# Substitutions in a minibinder against a MerR family regulator

The starting design was a helical minibinder of 86 residues, set against a MerR family transcriptional regulator from Gammaproteobacteria. All structures were predicted, and every binding outcome was computed from them rather than measured.

Target sequence: MNAETQTTHTISDLARDFDITTRTIRFYEEAGLLEPRREGQQRIYTDADRVKLKLILRGKRLGFSLAESRDIIEMYDPSSGNERQLNALLSKIRERREQLNDQMRELQLMQVELDEAEQRCLDAMNH

Starting binder sequence: SGEELEADTREFYRLLRQAIRNNREEYERFRRATRGSSDRAEIRAAAASFIEVLLNVAHREGDQMSDVAFDLFKNLARAIRDRYIR

Modelled complex:
């Protein structure tokens, strides 16, 4: 038997793997972003569901809203194939990239300020 | 305990105020639509937009939020949906 070709995950497996709570995973199910199969009382997630969760969590780290994460999932599951949705998502990605670039420039300025402060201290010690 | 419930409720209201400040247009649209509009499509759209604000708080802050505060956001979103959409 080769378990590597058929992979299912429990909610506990996913929570452990991504270091999140089962409450969070159930929230995404209730919000319609994950649709696990039921086996009795247990929720069973496929590898596709695992990829969806990964995309949701990556989007969260990048500052995407829940709605934006839903759009990303629909793009990777192209049954909706909506050019308008894809263009809107592209616009949001570009906006977020610009925000990250602005944050990067601010951090670079802070590094310069720290370097200058360090040099002033060293100069004071040496005259 | 009563002190823990009070703290969880303060956490909920703090996060709710922050969400409203950060999403003023969505909040004001919701307030106007539900207080004065007879346009059912506008009421539903405004409610749906504000529901997304609330669910987004749970999305962004949920892992650091108490169970009580988390449930308050979900229950508020559900109540709005039940009253204005369903």
């Amino acid at each position: 038997m080769n378990a590597e070709t058929q992979t299912t995950h429990t909610i506990s497996d996913l929570a452990r793997d991504f270091d999140i709570t089962t409450r969070t995973i159930r929230f995404y199910e209730e919000a319609g972003l994950l649709e696990p199969r039921r086996e009795g009382q247990q929720r069973i997630y496929t590898d596709a569901d695992r990829v969806k969760l990964k995309l949701i969590l990556r989007g969260k780290r990048l500052g995407f809203s829940l709605a934006e994460s839903r759009d990303i999932i629909e793009m990777y599951d192209p049954s909706s194939g909506n050019e308008r949705q894809l263009n809107a998502l592209l616009s949001k990605i570009r906006e977020r990239r610009e925000q990250l670039n602005d944050q990067m420039r601010e951090l670079q300025l802070m590094q310069v300020e720290l370097d200058e402060a360090e040099q002033r201290c060293l100069d004071a010690m040496n005259h | 305990s009563g002190e823990e419930l009070e703290a969880d409720t303060r956490e909920f209201y703090r996060l709710l105020r922050q969400a409203i400040r950060n999403n003023r247009e969505e909040y004001e649209r919701f307030r106007r639509a539900t207080r004065g509009s007879s346009d059912r499509a506008e009421i539903r759209a405004a409610a749906a937009s504000f529901i997304e604000v609330l669910l987004n708080v749970a999305h962004r802050e949920g892992d650091q939020m108490s169970d009580v505060a988390f449930d308050l956001f979900k229950n508020l979103a559900r109540a709005i949906r039940d009253r204005y959409i369903r």

The binder faced the target with helices 3 and 4 and the loop between them. Binder L55, A58, H59 and F70 gathered around the ring of target F27, while binder G62, M65 and D67 made polar contacts with target R23. Salt bridges also joined binder E52 to target R70, binder D63 to target K60, and binder K74 to target E30.

Each mutant was made from, and compared with, the template, meaning the best design up to that point. Below, target residues are labelled as such, and all others belong to the binder.

## 1. D67T/F70E

The binder bearing D67T/F70E was predicted to stick to the target worse than the template. On helix 4, D67 had formed a salt bridge with target R23, and F70 had rested against target R23 and F27. The mutant could not be placed reliably. Losing either the ion pair or the aromatic ring could have been responsible.

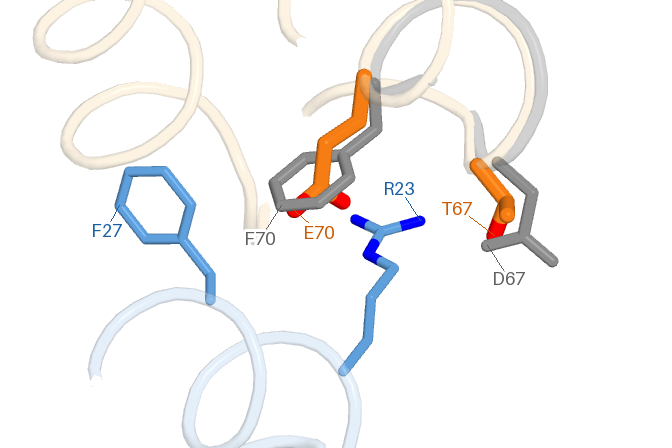
D67T/F70E overlaid on the template's pose near target R23 and F27, with old side chains gray, new ones orange and target residues blue. Only one of the repeated predictions is pictured each time, with dashes for its possible hydrogen bonds; the text goes by what most predictions agree on, which may be fewer bonds.

## 2. F70M

F70M yielded a binder expected to grip the target less firmly than the template. No dependable pose emerged, even with D67 retained. Methionine is hydrophobic but flexible and has no flat face, which suggested that the surface by target R23 and F27 preferred an aromatic ring.

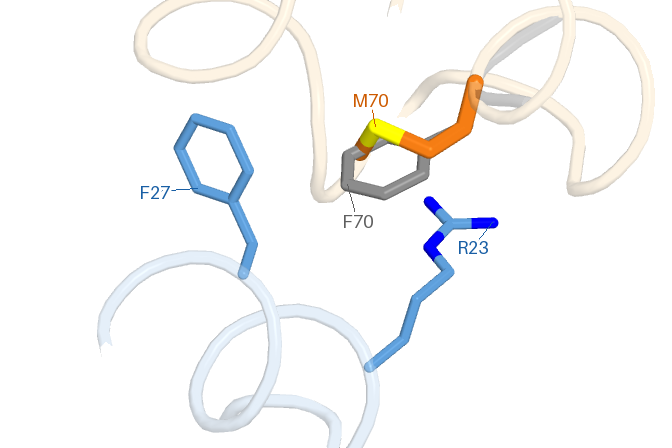
F70M superimposed on the template's pose, beside target R23 and F27.

## 3. E52I/M65R

Once E52I/M65R was in the sequence, predicted affinity was lower. E52, on helix 3, had paired with target R70, and the loop residue M65 had hydrogen-bonded to target R23 through its backbone. The mutant's placement was uncertain. Isoleucine cannot form a salt bridge, and the new arginine may have repelled target R23, but these effects were not separated.

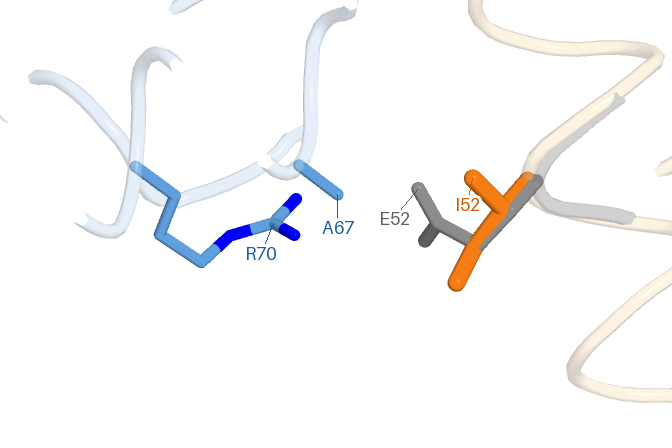
E52I laid onto the template's pose, with target A67 and R70.

## 4. L55F/N56H

With L55F/N56H introduced, what we saw was looser predicted binding. On helix 3, L55 had leaned on target F27, while N56 had touched target S65 and hydrogen-bonded to the backbone of target L66. Both replacements carry bulkier rings, so crowding at either site was plausible, though there was no trustworthy pose to confirm it.

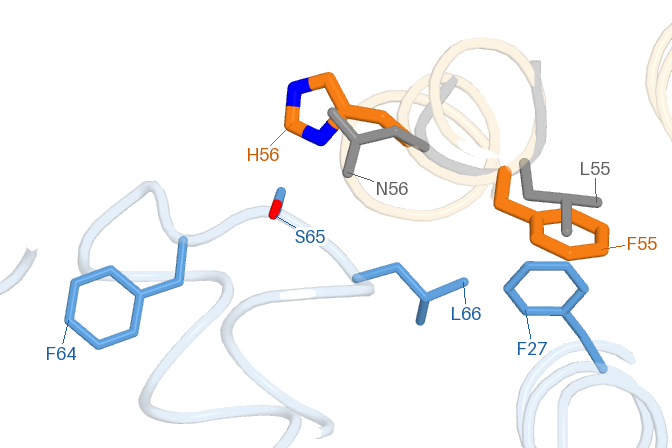
L55F/N56H overlaid on the template's pose, among target F27, F64, S65 and L66.

## 5. F70A

The mutant carrying F70A was computed to hold the target less well than the template, and it had no well-defined pose. Alanine left only a methyl group where the ring had met target R23 and F27. Together with F70M, this implied that both size and shape mattered at this helix 4 position.

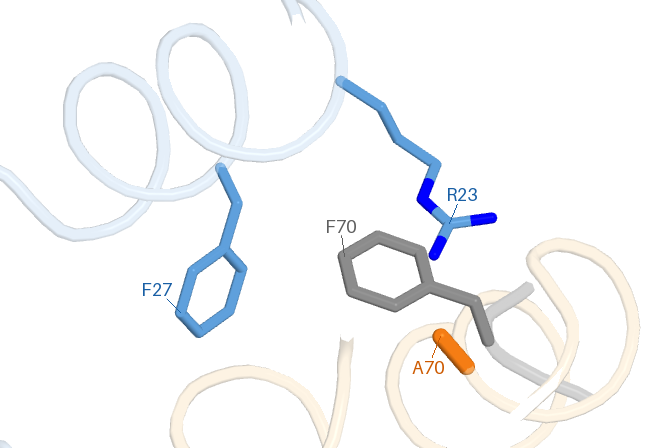
F70A placed on the template's pose, next to target R23 and F27.

## 6. N56D/H59K

N56D/H59K gave a binder with a weaker modelled grip than the template. H59, on helix 3, had nestled among target F27, Y28, K60, S65 and L66. Its side chain had hydrogen-bonded to target Y28 and the backbone of target F64, and its own backbone to target K60.

The mutant's binding mode was unresolved. Lysine may have brought a poorly accommodated charge into this partly nonpolar pocket, while aspartate lacks the hydrogen-bond donor of the N56 amide. Either could have contributed.

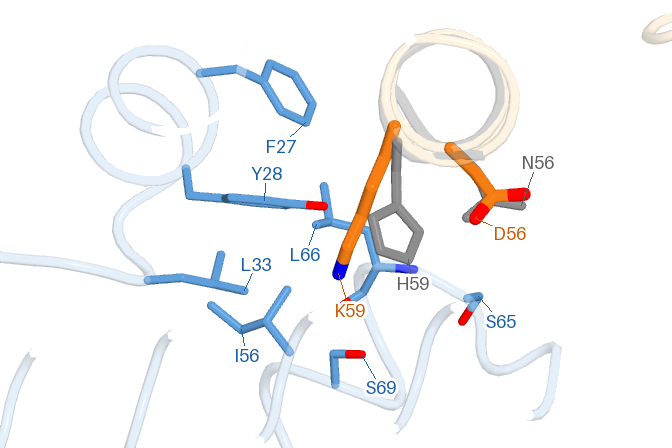
N56D/H59K superimposed on the template's pose, with target F27, Y28, S65 and L66 among the residues drawn.

## 7. D63N/S66F

With D63N/S66F in place, computed affinity fell. D63, at the end of helix 3, had made a hydrogen bond to target T24 and a salt bridge to target K60, whereas S66 in the loop had only grazed target R23. The pair removed a charge and added a large ring. No reliable complex was obtained, and neither substitution could be singled out.

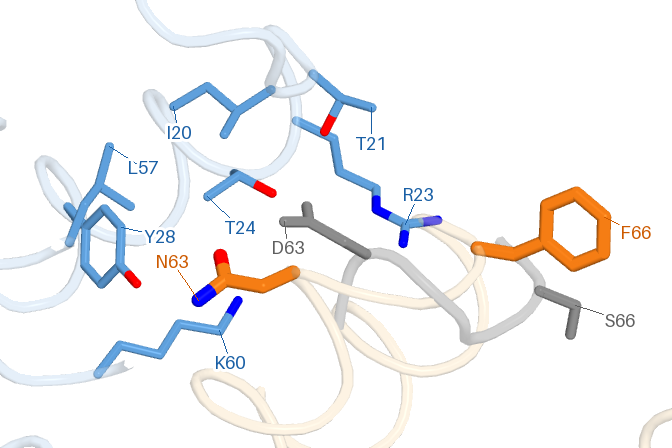
D63N/S66F laid onto the template's pose, near target residues including T21, R23, T24 and K60.

## 8. L55E

Introducing L55E led to looser predicted binding. Leucine had offered target F27 a nonpolar surface, and the mutant's position on the target was doubtful. A carboxylate is costly to pull out of water, and a phenyl ring offers little in return, which probably explained the decline.

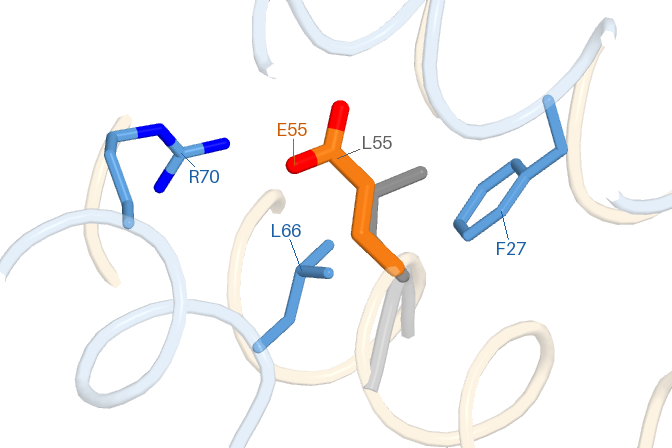
L55E with target F27, L66 and R70.

## 9. R60F

The binder bearing R60F was predicted to stick to the target far better than the template. R60, on helix 3, had made only glancing contact with target K60. The new phenylalanine lay against that residue and along the target loop of G63, F64 and S65.

Glycine leaves the neighbouring backbone exposed, giving a flat ring somewhere to settle. The gain likely came from covering this surface, perhaps helped by removing a positive charge near target K60. This mutant became the template.

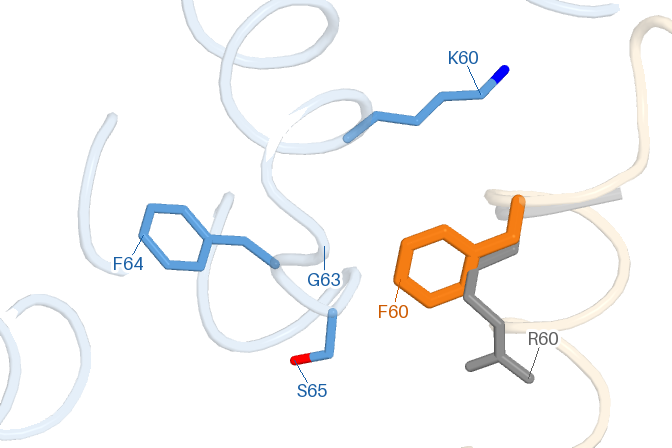
R60F with target K60, G63, F64 and S65.

## 10. H59Y

H59Y yielded a binder expected to grip less firmly than the new template. Tyrosine kept histidine's packing partners and made a hydrogen bond to target S69, but the bonds to target Y28, K60 and F64 disappeared. L55 also lost contact with target F27, as did N56 with target S65. The larger ring apparently occupied the pocket at the expense of its polar pairing and the fit of nearby residues.

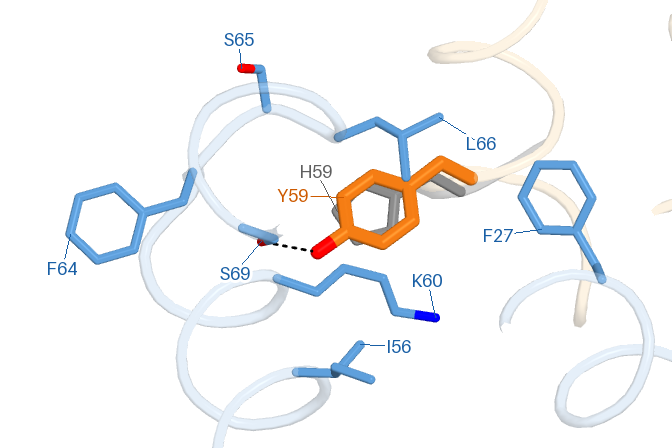
H59Y among target F27, I56, K60, F64, S65, L66 and S69.

## 11. A58P

Once A58P was in the sequence, predicted affinity was about the same. Proline touched target F27 as alanine had. Although proline often strains a helix, a small nonpolar side chain seemed sufficient to maintain this helix 3 contact. The substitution was not carried forward.

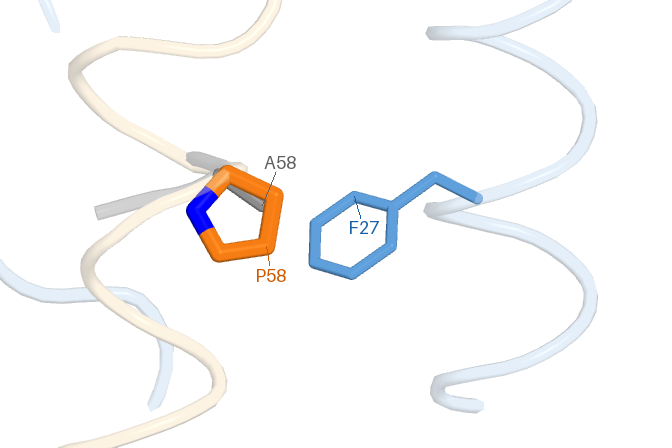
A58P beside target F27.

## 12. H59D

When H59D was introduced, the prediction was for much looser binding, and no credible pose remained. Aspartate is short and charged, so it probably could neither fill the space by target F27 and L66 nor span target Y28 and the backbone of target F64 as histidine had.

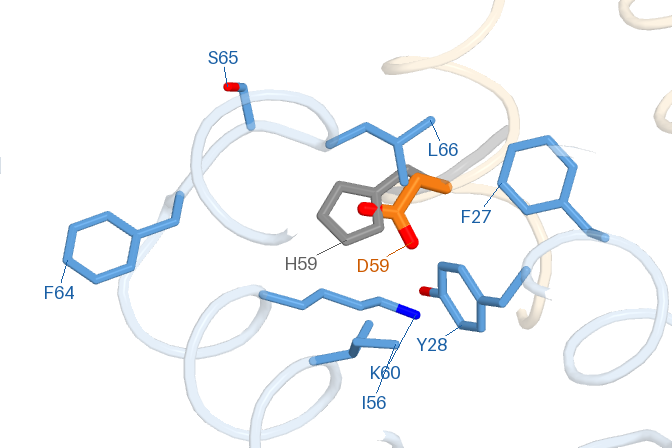
H59D overlaid on the template's pose, with target residues including F27, Y28, F64 and L66.

## 13. D63E

The mutant carrying D63E was computed to hold the target better than the template. D63 had touched target I20, hydrogen-bonded to target T24 and paired with target K60. Glutamate gave up that salt bridge but kept the other contacts. It also reached target T21, resting against it and hydrogen-bonding to both its side chain and its backbone.

The charge was unchanged, so the benefit seemed to come from the reach of an extra methylene group. D63E joined R60F in the template.

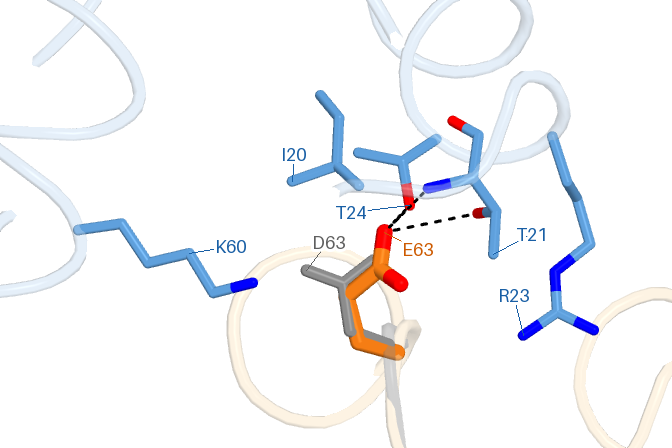
D63E with target I20, T21, R23, T24 and K60.

## 14. R29Y

R29Y produced a binder with a less firm modelled grip than the template. Position 29 lay on helix 2, and neither arginine nor tyrosine made a consistent contact with the target. The contacts did not explain this result.

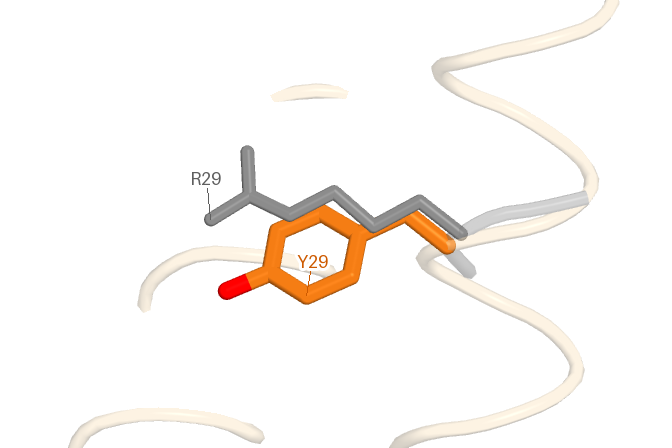
R29Y, with no target residue near enough to be drawn.

## 15. M65Y

With M65Y in the sequence, computed affinity was far lower. The backbone hydrogen bond from this loop position to target R23 persisted, so the contacts left the large drop unexplained. One possibility was that the turn between helices 3 and 4 accommodated methionine more easily.

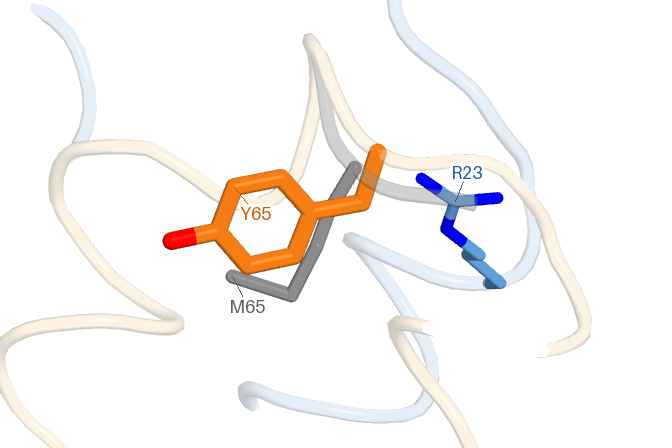
M65Y beside target R23.

## 16. H59Q/E63S

On introducing H59Q/E63S, we saw much looser predicted binding, and the mutant could not be positioned with any certainty. Glutamine can form hydrogen bonds but lacks the ring that had sat among target F27, Y28 and L66. Serine is uncharged and was probably too short to reproduce glutamate's bonds to target T21 and T24. How the loss divided between them was unknown.

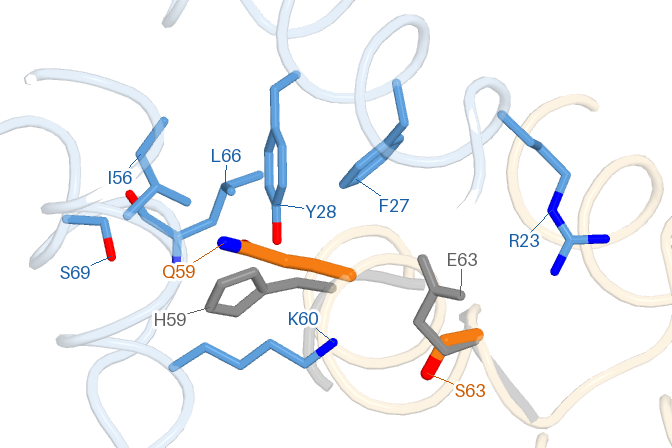
H59Q/E63S placed on the template's pose, near target residues including R23, F27, Y28 and K60.

## 17. A58V/K74M

The binder bearing A58V/K74M was predicted to stick to the target better than the template. V58 kept alanine's contact with target F27. On helix 4, K74 had touched target F27 and formed a salt bridge with target E30, and the uncharged M74 lay against both.

Elsewhere, R78 and R81 gained salt bridges to target E30, and E52 regained its bridge to target R70. Packing was lost between N56 and target S65, F60 and target K60, and F70 and target F27. More nonpolar bulk around target F27 and the rearranged ion pairs may have outweighed those losses, but neither substitution was tested alone. Both were kept.

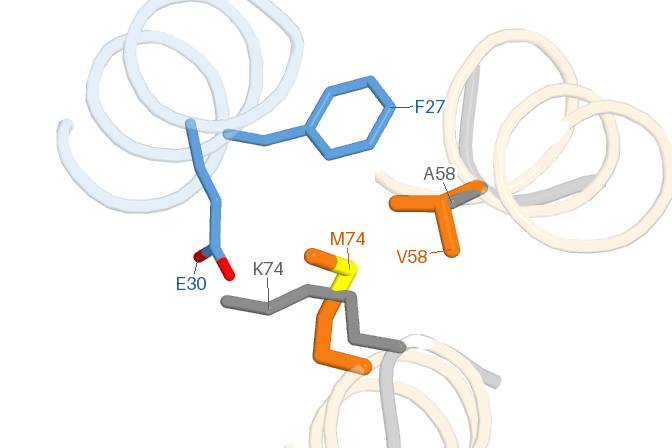
A58V/K74M with target F27 and E30.

## What this target wants from a binder

The best design overall carried A58V/R60F/D63E/K74M. It was predicted to bind far better than the starting design, with a confidently modelled interface.

Final binder sequence: SGEELEADTREFYRLLRQAIRNNREEYERFRRATRGSSDRAEIRAAAASFIEVLLNVVHFEGEQMSDVAFDLFMNLARAIRDRYIR

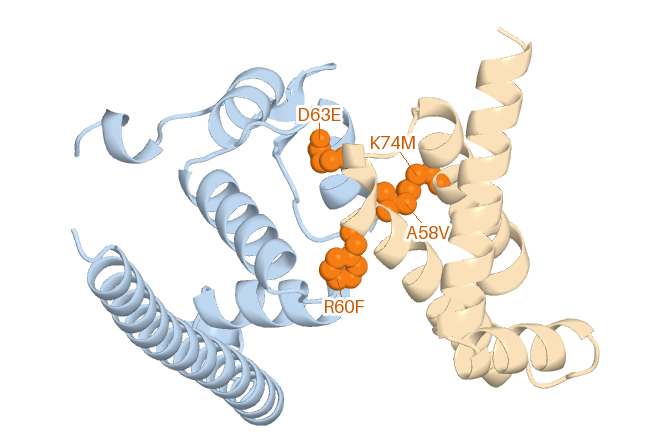
The whole final complex, with the target pale blue, the binder pale orange and the side chains of A58V/R60F/D63E/K74M as orange spheres.

The predictions favored an interface centred on helix 3. Histidine at 59 combined ring packing with hydrogen bonds to target Y28 and the backbone of target F64. Phenylalanine at 60 covered the target loop from G63 to S65, and glutamate at 63 reached target T21 and T24.

Around target F27, the favored side chains were nonpolar: leucine at 55 and, as a pair, valine at 58 and methionine at 74. Phenylalanine was preferred at 70, against target R23. The best design also had N56 bonded to the backbone of target L66, along with complementary charges: E52 for target R70, D67 for target R23, and R78 and R81 for target E30. The individual worth of these polar contacts was not isolated.

The predictions argued against replacing H59, putting a negative charge at 55 or removing the ring at 70. They also disfavored tyrosine at 29 and especially at 65, where unchanged contacts were no guarantee of unchanged predicted binding.